Mutating a Minibinder Against a Pentapeptide Repeat Protein

A tyrosine on a short, leucine-rich helix marked the binding site, near the C-terminus of a pentapeptide repeat-containing protein sequence from Chitinophaga solisilvae. The binder was a 64-residue, three-helix miniprotein. All structures and binding outcomes here were estimated by computation, and none was measured.

Target: MFSPDESYEHQEFKQLTLDGTIISGCEFFACTFYKCSFKECVFTECMFEKCTFEDCDLSLIQLQRTGLVRVTIKNSKAIGVAWSNAKDAFSVAFHDTRLSFGTFSGKNLKQGIFLQCQADEVDFSDCNLSQSDFRGTDLSAARFVNCDLTQANFVGATRYHLIAAENKLRKAKFSLPEAVSLLYELGIEIAE

Starting binder: MKIKLTREELDEKLDALAEENLDLDDPEGRALVKALRSVVRASRPGEDPHEVFLRKEAEARARQ

This is the structural model for those sequences.
Amino acid sequence: MFSPDESYEHQEFKQLTLDGTIISGCEFFACTFYKCSFKECVFTECMFEKCTFEDCDLSLIQLQRTGLVRVTIKNSKAIGVAWSNAKDAFSVAFHDTRLSFGTFSGKNLKQGIFLQCQADEVDFSDCNLSQSDFRGTDLSAARFVNCDLTQANFVGATRYHLIAAENKLRKAKFSLPEAVSLLYELGIEIAE
Amino acid sequence: MKIKLTREELDEKLDALAEENLDLDDPEGRALVKALRSVVRASRPGEDPHEVFLRKEAEARARQ
């Protein structure tokens, strides 16, 4: 258990199970969390900077007045997380992570990294995602409305449904076969 | 209500989509537009663009 209002620097935390606990006022700098479970944890007034979560379960965490800056989350689960509730200064890179049913709505995710993730049913609405990287990510039923996706990279991404009229797609990158989904808004599959 | 378009009208809509959204200075972007146009031109009423693409891929492989 992390003591309230404590600071931890350059520490490695392994195989902790803190499901459903409240973690309050803690600052983590350059810490590594390996095979930890934080399911349903409430992080309130915490700060994570330059931290790495590997092989962790962060599903259903609540982020209250909590910052995540230069954080890497890899080979992890983070199902149903409302990242929108994190502090505005937000930079998290996701690798090989399940993000299903979460929301980033309204976040500034410029140059955001979502590599090889499962992002099914994630809400990206109203995000700045310019120059973001979605290579290899499954985006089934992910919601992209009013997004800036300028120069975003969807090479190898799957099951996305992007409507150019609802988003800025200027110079975004796509690969076949999935890029044919861009044709849906042209109406070619629909007849009266 | 959905509007049924001619292939020429679809080509024009594809041109607009590509010009506004895709990177036509990038050779991969130009190749993408070429592939998308092939799908548009081969499509049949009510056919899913992904099924059109797969059909064209199968036809190309059958020539090898």
């Amino acid at each position: 258990m992390f003591s309230p209002d404590e600071s931890y620097e350059h520490q490695e935390f392994k195989q902790l199970t803190l499901d459903g606990t409240i973690i309050s006022g803690c600052e983590f700098f350059a810490c590594t969390f390996y095979k930890c479970s934080f399911k349903e944890c409430v992080f309130t007034e915490c700060m994570f900077e330059k931290c790495t979560f590997e092989d962790c379960d962060l599903s259903l965490i609540q982020l209250q007045r909590t910052g995540l800056v230069r954080v890497t989350i890899k080979n992890s689960k983070a199902i149903g997380v409302a990242w929108s509730n994190a502090k505005d200064a937000f930079s998290v890179a996701f690798h090989d992570t399940r993000l299903s049913f979460g929301t980033f709505s309204g976040k500034n995710l410029k140059q955001g990294i979502f590599l090889q993730c499962q992002a099914d049913e994630v809400d990206f609405s109203d995000c700045n995602l310019s120059q973001s990287d979605f290579r290899g990510t499954d985006l089934s039923a992910a919601r992209f409305v009013n997004c800036d996706l300028t120069q975003a990279n969807f090479v190898g991404a799957t099951r996305y449904h992007l409507i150019a009229a609802e988003n800025k797609l200027r110079k975004a990158k796509f690969s076949l076969p999935e890029a044919v989904s861009l044709l849906y808004e042209l109406g070619i599959e629909i007849a009266e | 209500m959905k509007i049924k378009l001619t292939r020429e009208e679809l080509d024009e809509k594809l041109d607009a989509l590509a010009e506004e959204n895709l990177d036509l200075d990038d050779p991969e972007g130009r190749a993408l537009v070429k592939a998308l146009r092939s799908v548009v031109r081969a499509s049949r009423p009510g056919e899913d663009p992904h099924e059109v693409f797969l059909r064209k891929e199968a036809e190309a492989r059958a020539r090898q």

The tyrosine was target Tyr184, modeled with hydrogen bonds to binder Asp48 and His50. Below, residues numbered above 160 belong to the target and the rest to the binder. Each design was made from, and compared with, the best so far, called the parent sequence.

The first design, Lys13Leu, replaced a first-helix lysine that packed against target Leu186. It was predicted to reduce binding. No reliable complex emerged, so the contacts offered no explanation.

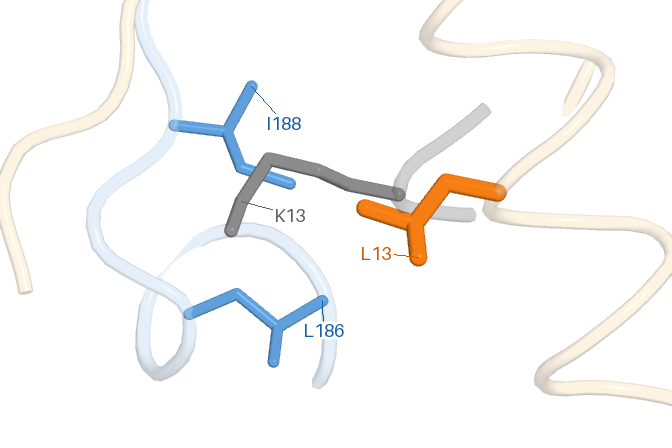
Lys13Leu near target Leu186 and Ile188, with the old side chain gray, the new one orange and target residues blue. Dashes in these pictures mark polar contacts in a single prediction; the text goes by what most predictions agree on, which may be fewer bonds.

Ala35Lys and Leu36Tyr came together in the second helix, where the alanine touched target Leu176 and the leucine touched Val180 and Leu183. According to the model, the pair probably lowered affinity sharply. The binder's placement became uncertain. Added charge or bulk may have disrupted this nonpolar patch, but neither mutation was tested alone.

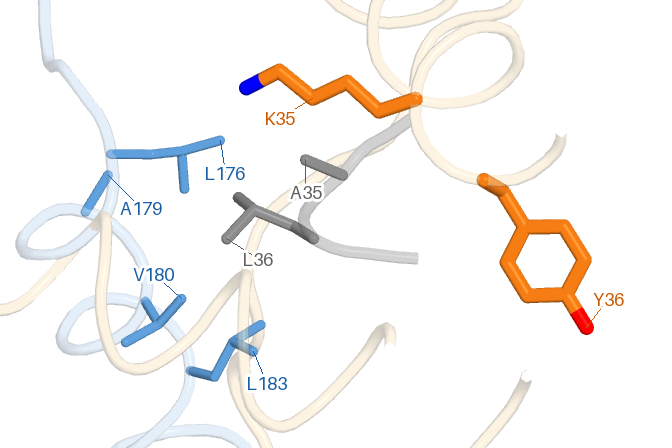
Ala35Lys and Leu36Tyr, laid onto the parent pose, with target Leu176, Val180 and Leu183.

Leu17Glu altered a first-helix residue resting against target Glu185. Its predicted binding was a regression from the parent sequence. No dependable pose was found, though repulsion between the two glutamates was a plausible cause.

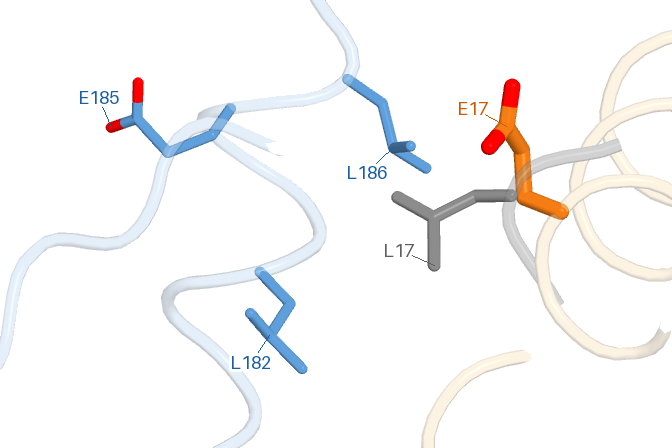
Leu17Glu with target Leu182, Glu185 and Leu186.

Lys4Met and Leu5Gln changed the N-terminal loop, where the old residues only grazed target Glu192 and Leu186, respectively. The computed result was a probable gain in affinity, and this design became the parent sequence. Met4 packed on Ile190 and Ala191. Gln5 hydrogen-bonded to the backbone of Gly187, while its own backbone paired with Glu189 and Ala191. The loop appeared to fasten the target's tail, although the credit could not be divided between the mutations.

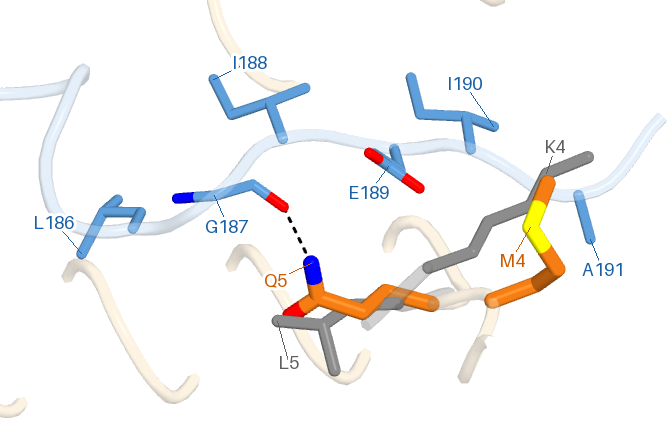
Lys4Met and Leu5Gln beside target residues Leu186 through Ala191.

Leu10Lys and Leu22Tyr replaced a first-helix leucine touching target Ile188 and Ile190 and a loop leucine touching Phe174. When the pair was modeled, the complex was destabilized, and its geometry was unresolved. Either mutation could have spoiled a hydrophobic contact.

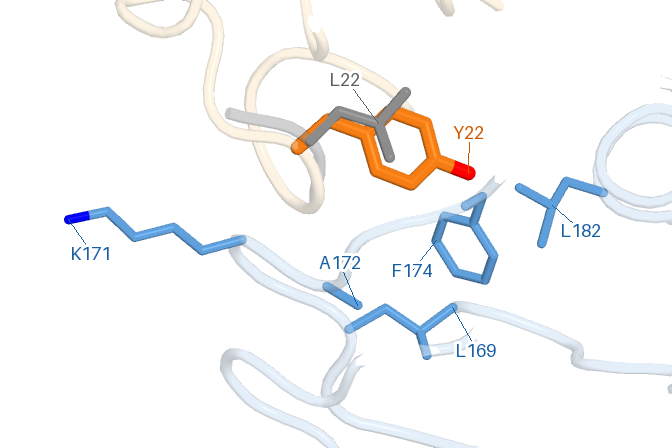
Leu22Tyr with target Leu169, Phe174 and Leu182.

Glu19Arg and Asn21Met lay late in the first helix. Glu19 brushed target Arg170, while Asn21 packed on Leu169 and made a backbone hydrogen bond with Lys171. Predicted binding stayed level, and the parent sequence was kept. Arg19 found no lasting partner, whereas Met21 added packing on Ala164 and Leu182 and a backbone bond with Ala172. Why these contacts brought no net gain was unclear.

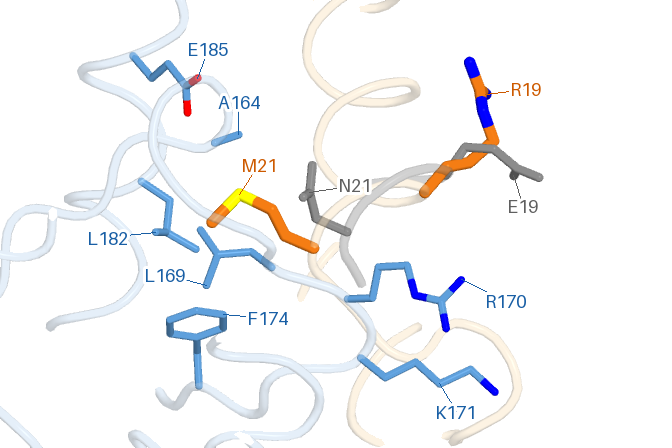
Glu19Arg and Asn21Met with target Ala164, Leu169, Arg170, Lys171 and Leu182.

Pro49Val changed a residue at the start of the third helix that packed on target Leu183 and Tyr184. Its predicted effect was to improve binding, and it was carried forward. Valine kept both contacts and also reached Val180, suggesting that its compact branch covered this face of the target helix more fully.

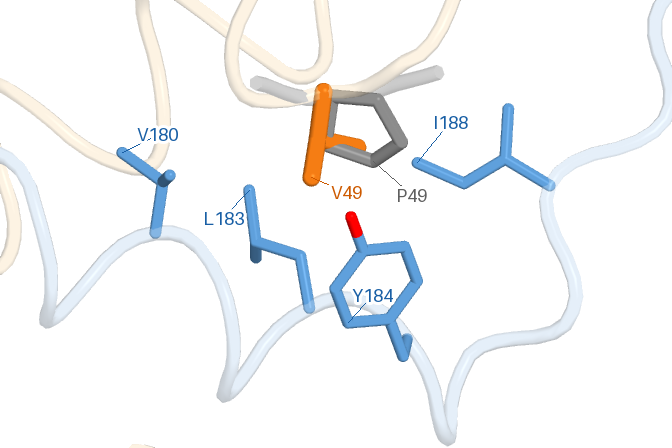
Pro49Val with target Val180, Leu183 and Tyr184.

Val49Ile then added one carbon to that side chain, set against target Val180, Leu183 and Tyr184. The model indicated a steep fall in affinity and gave no trustworthy pose. The space may have accommodated valine with little to spare.

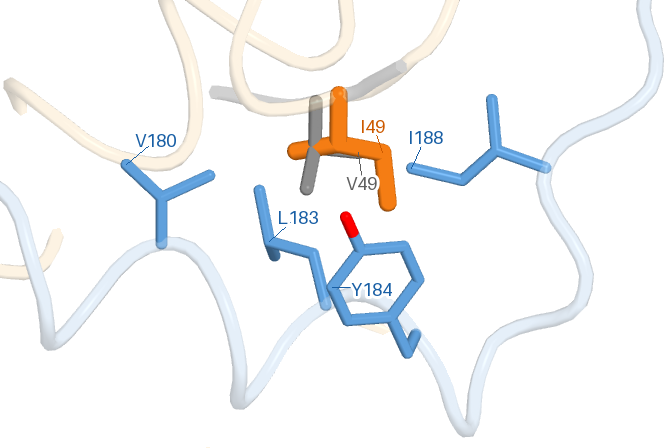
Val49Ile with target Val180, Leu183 and Tyr184.

Leu22Asp changed only the loop leucine lying on target Phe174. In predicted binding, this design fell far behind the parent sequence. It could not be placed with confidence, but a short, charged side chain would be a poor cover for an aromatic face.

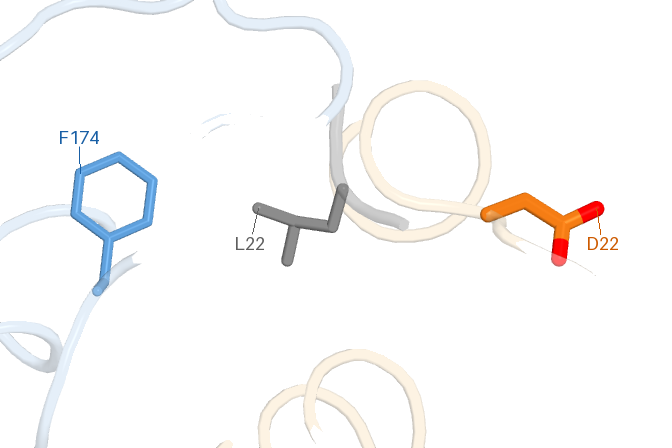
Leu22Asp, laid onto the parent pose, with target Phe174.

Lys2Asn replaced an N-terminal lysine that lay against target Glu189. The calculation suggested no real difference in affinity, and Lys2 was retained. Asn2 made no persistent contact, and a salt bridge between binder Asp26 and target Lys173 disappeared. Neither interaction seemed to contribute much.

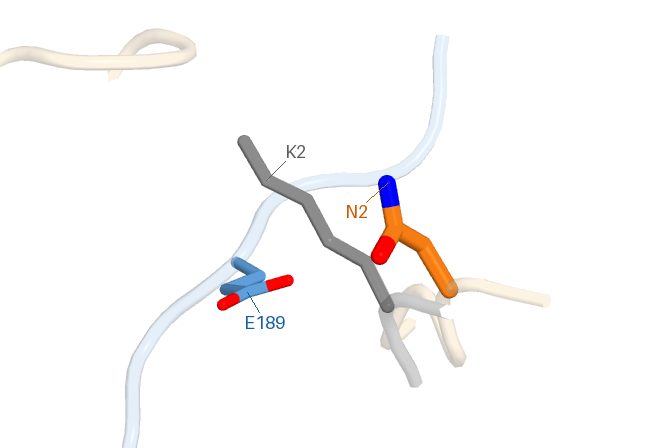
Lys2Asn with target Glu189.

Asn21Tyr put a ring at the position that packed on target Leu169 and bonded to the backbone of Lys171. Modeling showed a less stable complex. Tyrosine kept those contacts and both packed on Ala164 and hydrogen-bonded to its backbone, but binder Leu17 lost touch with Glu185. The rigid ring may have nudged the helix out of its preferred position.

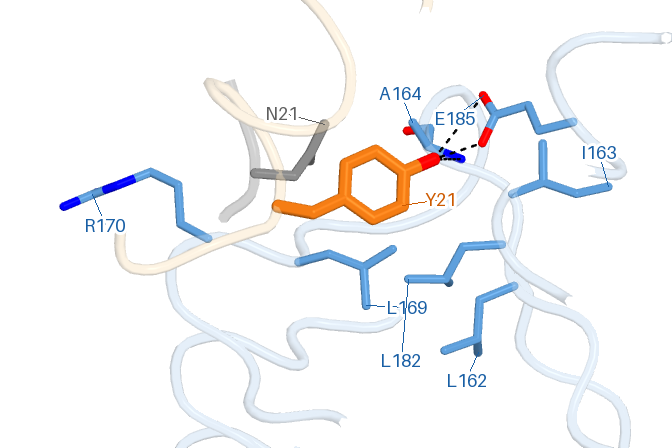
Asn21Tyr with target Ala164, Leu169, Leu182 and Glu185.

Asn21Val replaced the same asparagine, beside target Leu169 and Lys171. Predicted binding rose substantially, and this design became the parent sequence. Valine kept the old contacts, packed on Phe174 and added a backbone bond with Ala172. Binder Leu17 moved from Glu185 onto Leu182 and Leu186, and Gln5 packed on Ile188. A small nonpolar branch apparently seated the helix better than asparagine, long methionine or bulky tyrosine.

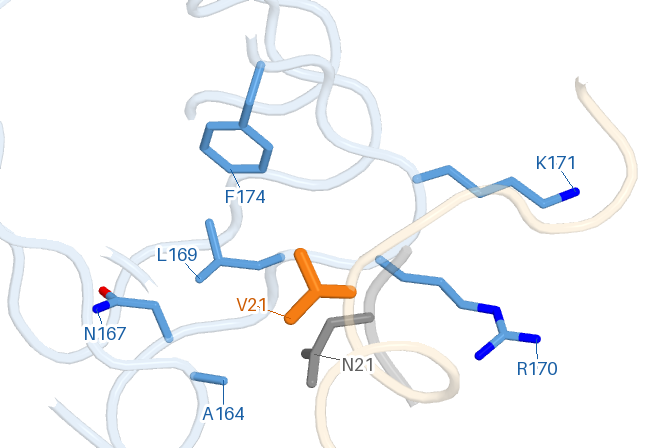
Asn21Val with target Leu169, Lys171 and Phe174.

Lys13Gln returned to a lysine that now only skimmed target Leu186. It did essentially nothing to predicted binding and was not adopted. Glutamine made the same marginal contact, while binder Gln5 lost its bond to Gly187. The positive charge at position 13 seemed dispensable.

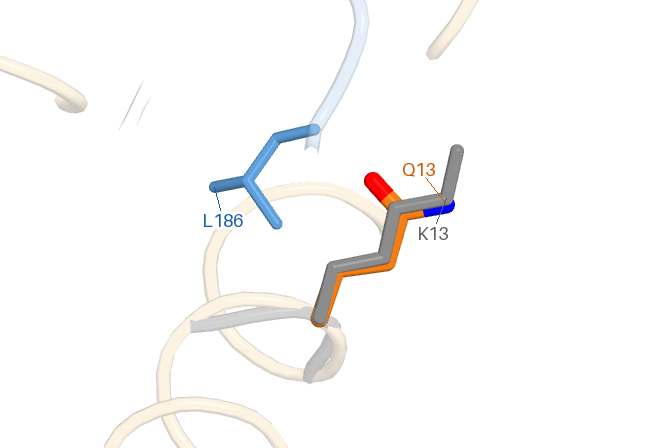
Lys13Gln with target Leu186.

Phe53Met replaced a third-helix ring packed on target Leu176, Pro177 and Val180. By the model's estimate, affinity dropped markedly. Methionine touched only Val180, and binder Gln5 and Leu17 also lost some packing. A narrow, flexible chain probably could not span the surface that the ring had covered.

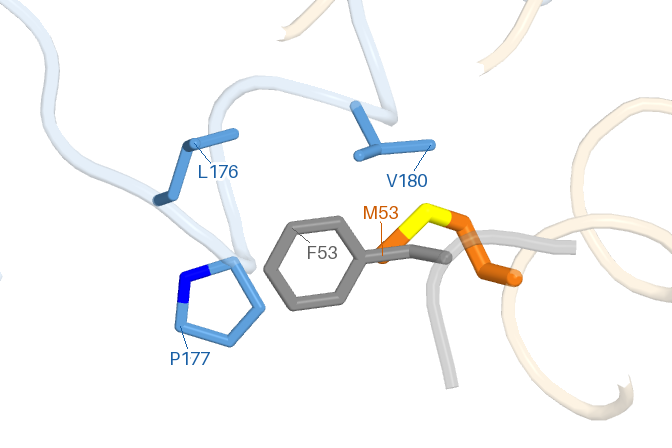
Phe53Met with target Leu176, Pro177 and Val180.

Met4Thr shortened a loop residue then touching target Glu189 and Ala191. The prediction registered no appreciable change, so Met4 stayed. Threonine kept only the Ala191 contact, and binder Leu32 lost contact with Phe174. Position 4 evidently did not require a long side chain.

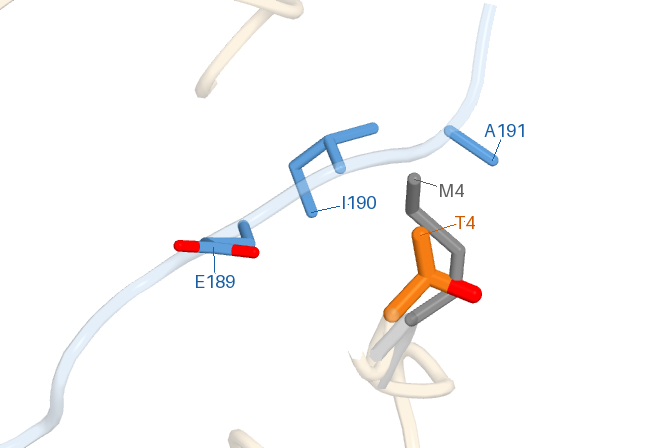
Met4Thr with target Glu189, Ile190 and Ala191.

Lys13Phe introduced a ring where lysine lightly touched target Leu186. The likely result, as computed, was a large loss of affinity, with no well-defined complex. Since leucine had also fared poorly and glutamine had been tolerated, this edge position seemed to prefer a flexible polar residue.

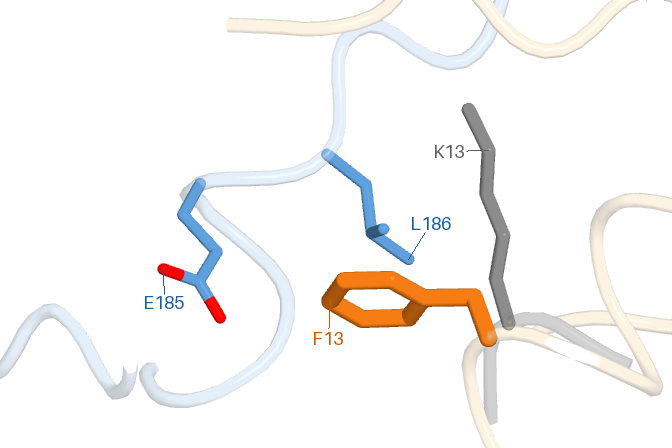
Lys13Phe with target Glu185 and Leu186.

Arg7Tyr and Leu22Lys replaced a first-helix arginine packed on target Ile190 and the loop leucine on Phe174. Predicted binding went far down, and no convincing pose remained. The loss fitted the other replacements of Leu22, but Arg7Tyr could also have contributed.

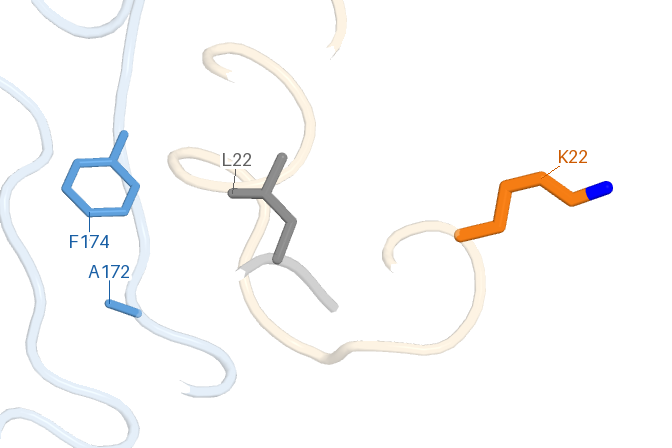
Leu22Lys, laid onto the parent pose, with target Ala172 and Phe174.

The best design overall carried Lys4Met, Leu5Gln, Asn21Val and Pro49Val. It was predicted to bind far better than the starting binder, with a confidently modeled interface.

Final binder: MKIMQTREELDEKLDALAEEVLDLDDPEGRALVKALRSVVRASRPGEDVHEVFLRKEAEARARQ

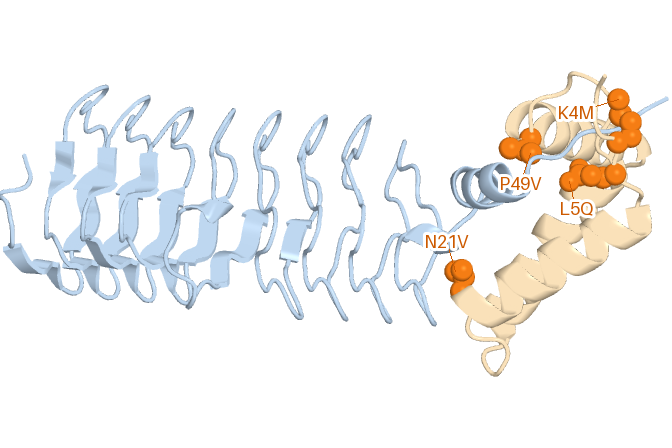
The final complex, with the target pale blue, the binder pale orange and the mutated side chains as orange spheres.

For this target, the predictions favored closely fitted nonpolar side chains: valine at binder position 21 against Leu169 and Phe174, leucine at 22 on Phe174, and leucine at 17 on Leu182 and Leu186. Along the target helix they favored valine at 49 against Val180, Leu183 and Tyr184, and phenylalanine at 53 across Leu176, Pro177 and Val180. Binder Leu10, Leu32, Ala35 and Leu36 extended this hydrophobic surface, though none was varied alone. Polar contacts bordered it, with Gln5 bonding to the backbone of the target's tail and the untested Asp48 and His50 bonding to Tyr184.

Positions 2 and 4 tolerated smaller polar residues. The predictions argued against acidic residues at 17 or 22, leucine or phenylalanine at 13, a flexible chain in place of the ring at 53, and side chains larger than valine at 21 or 49.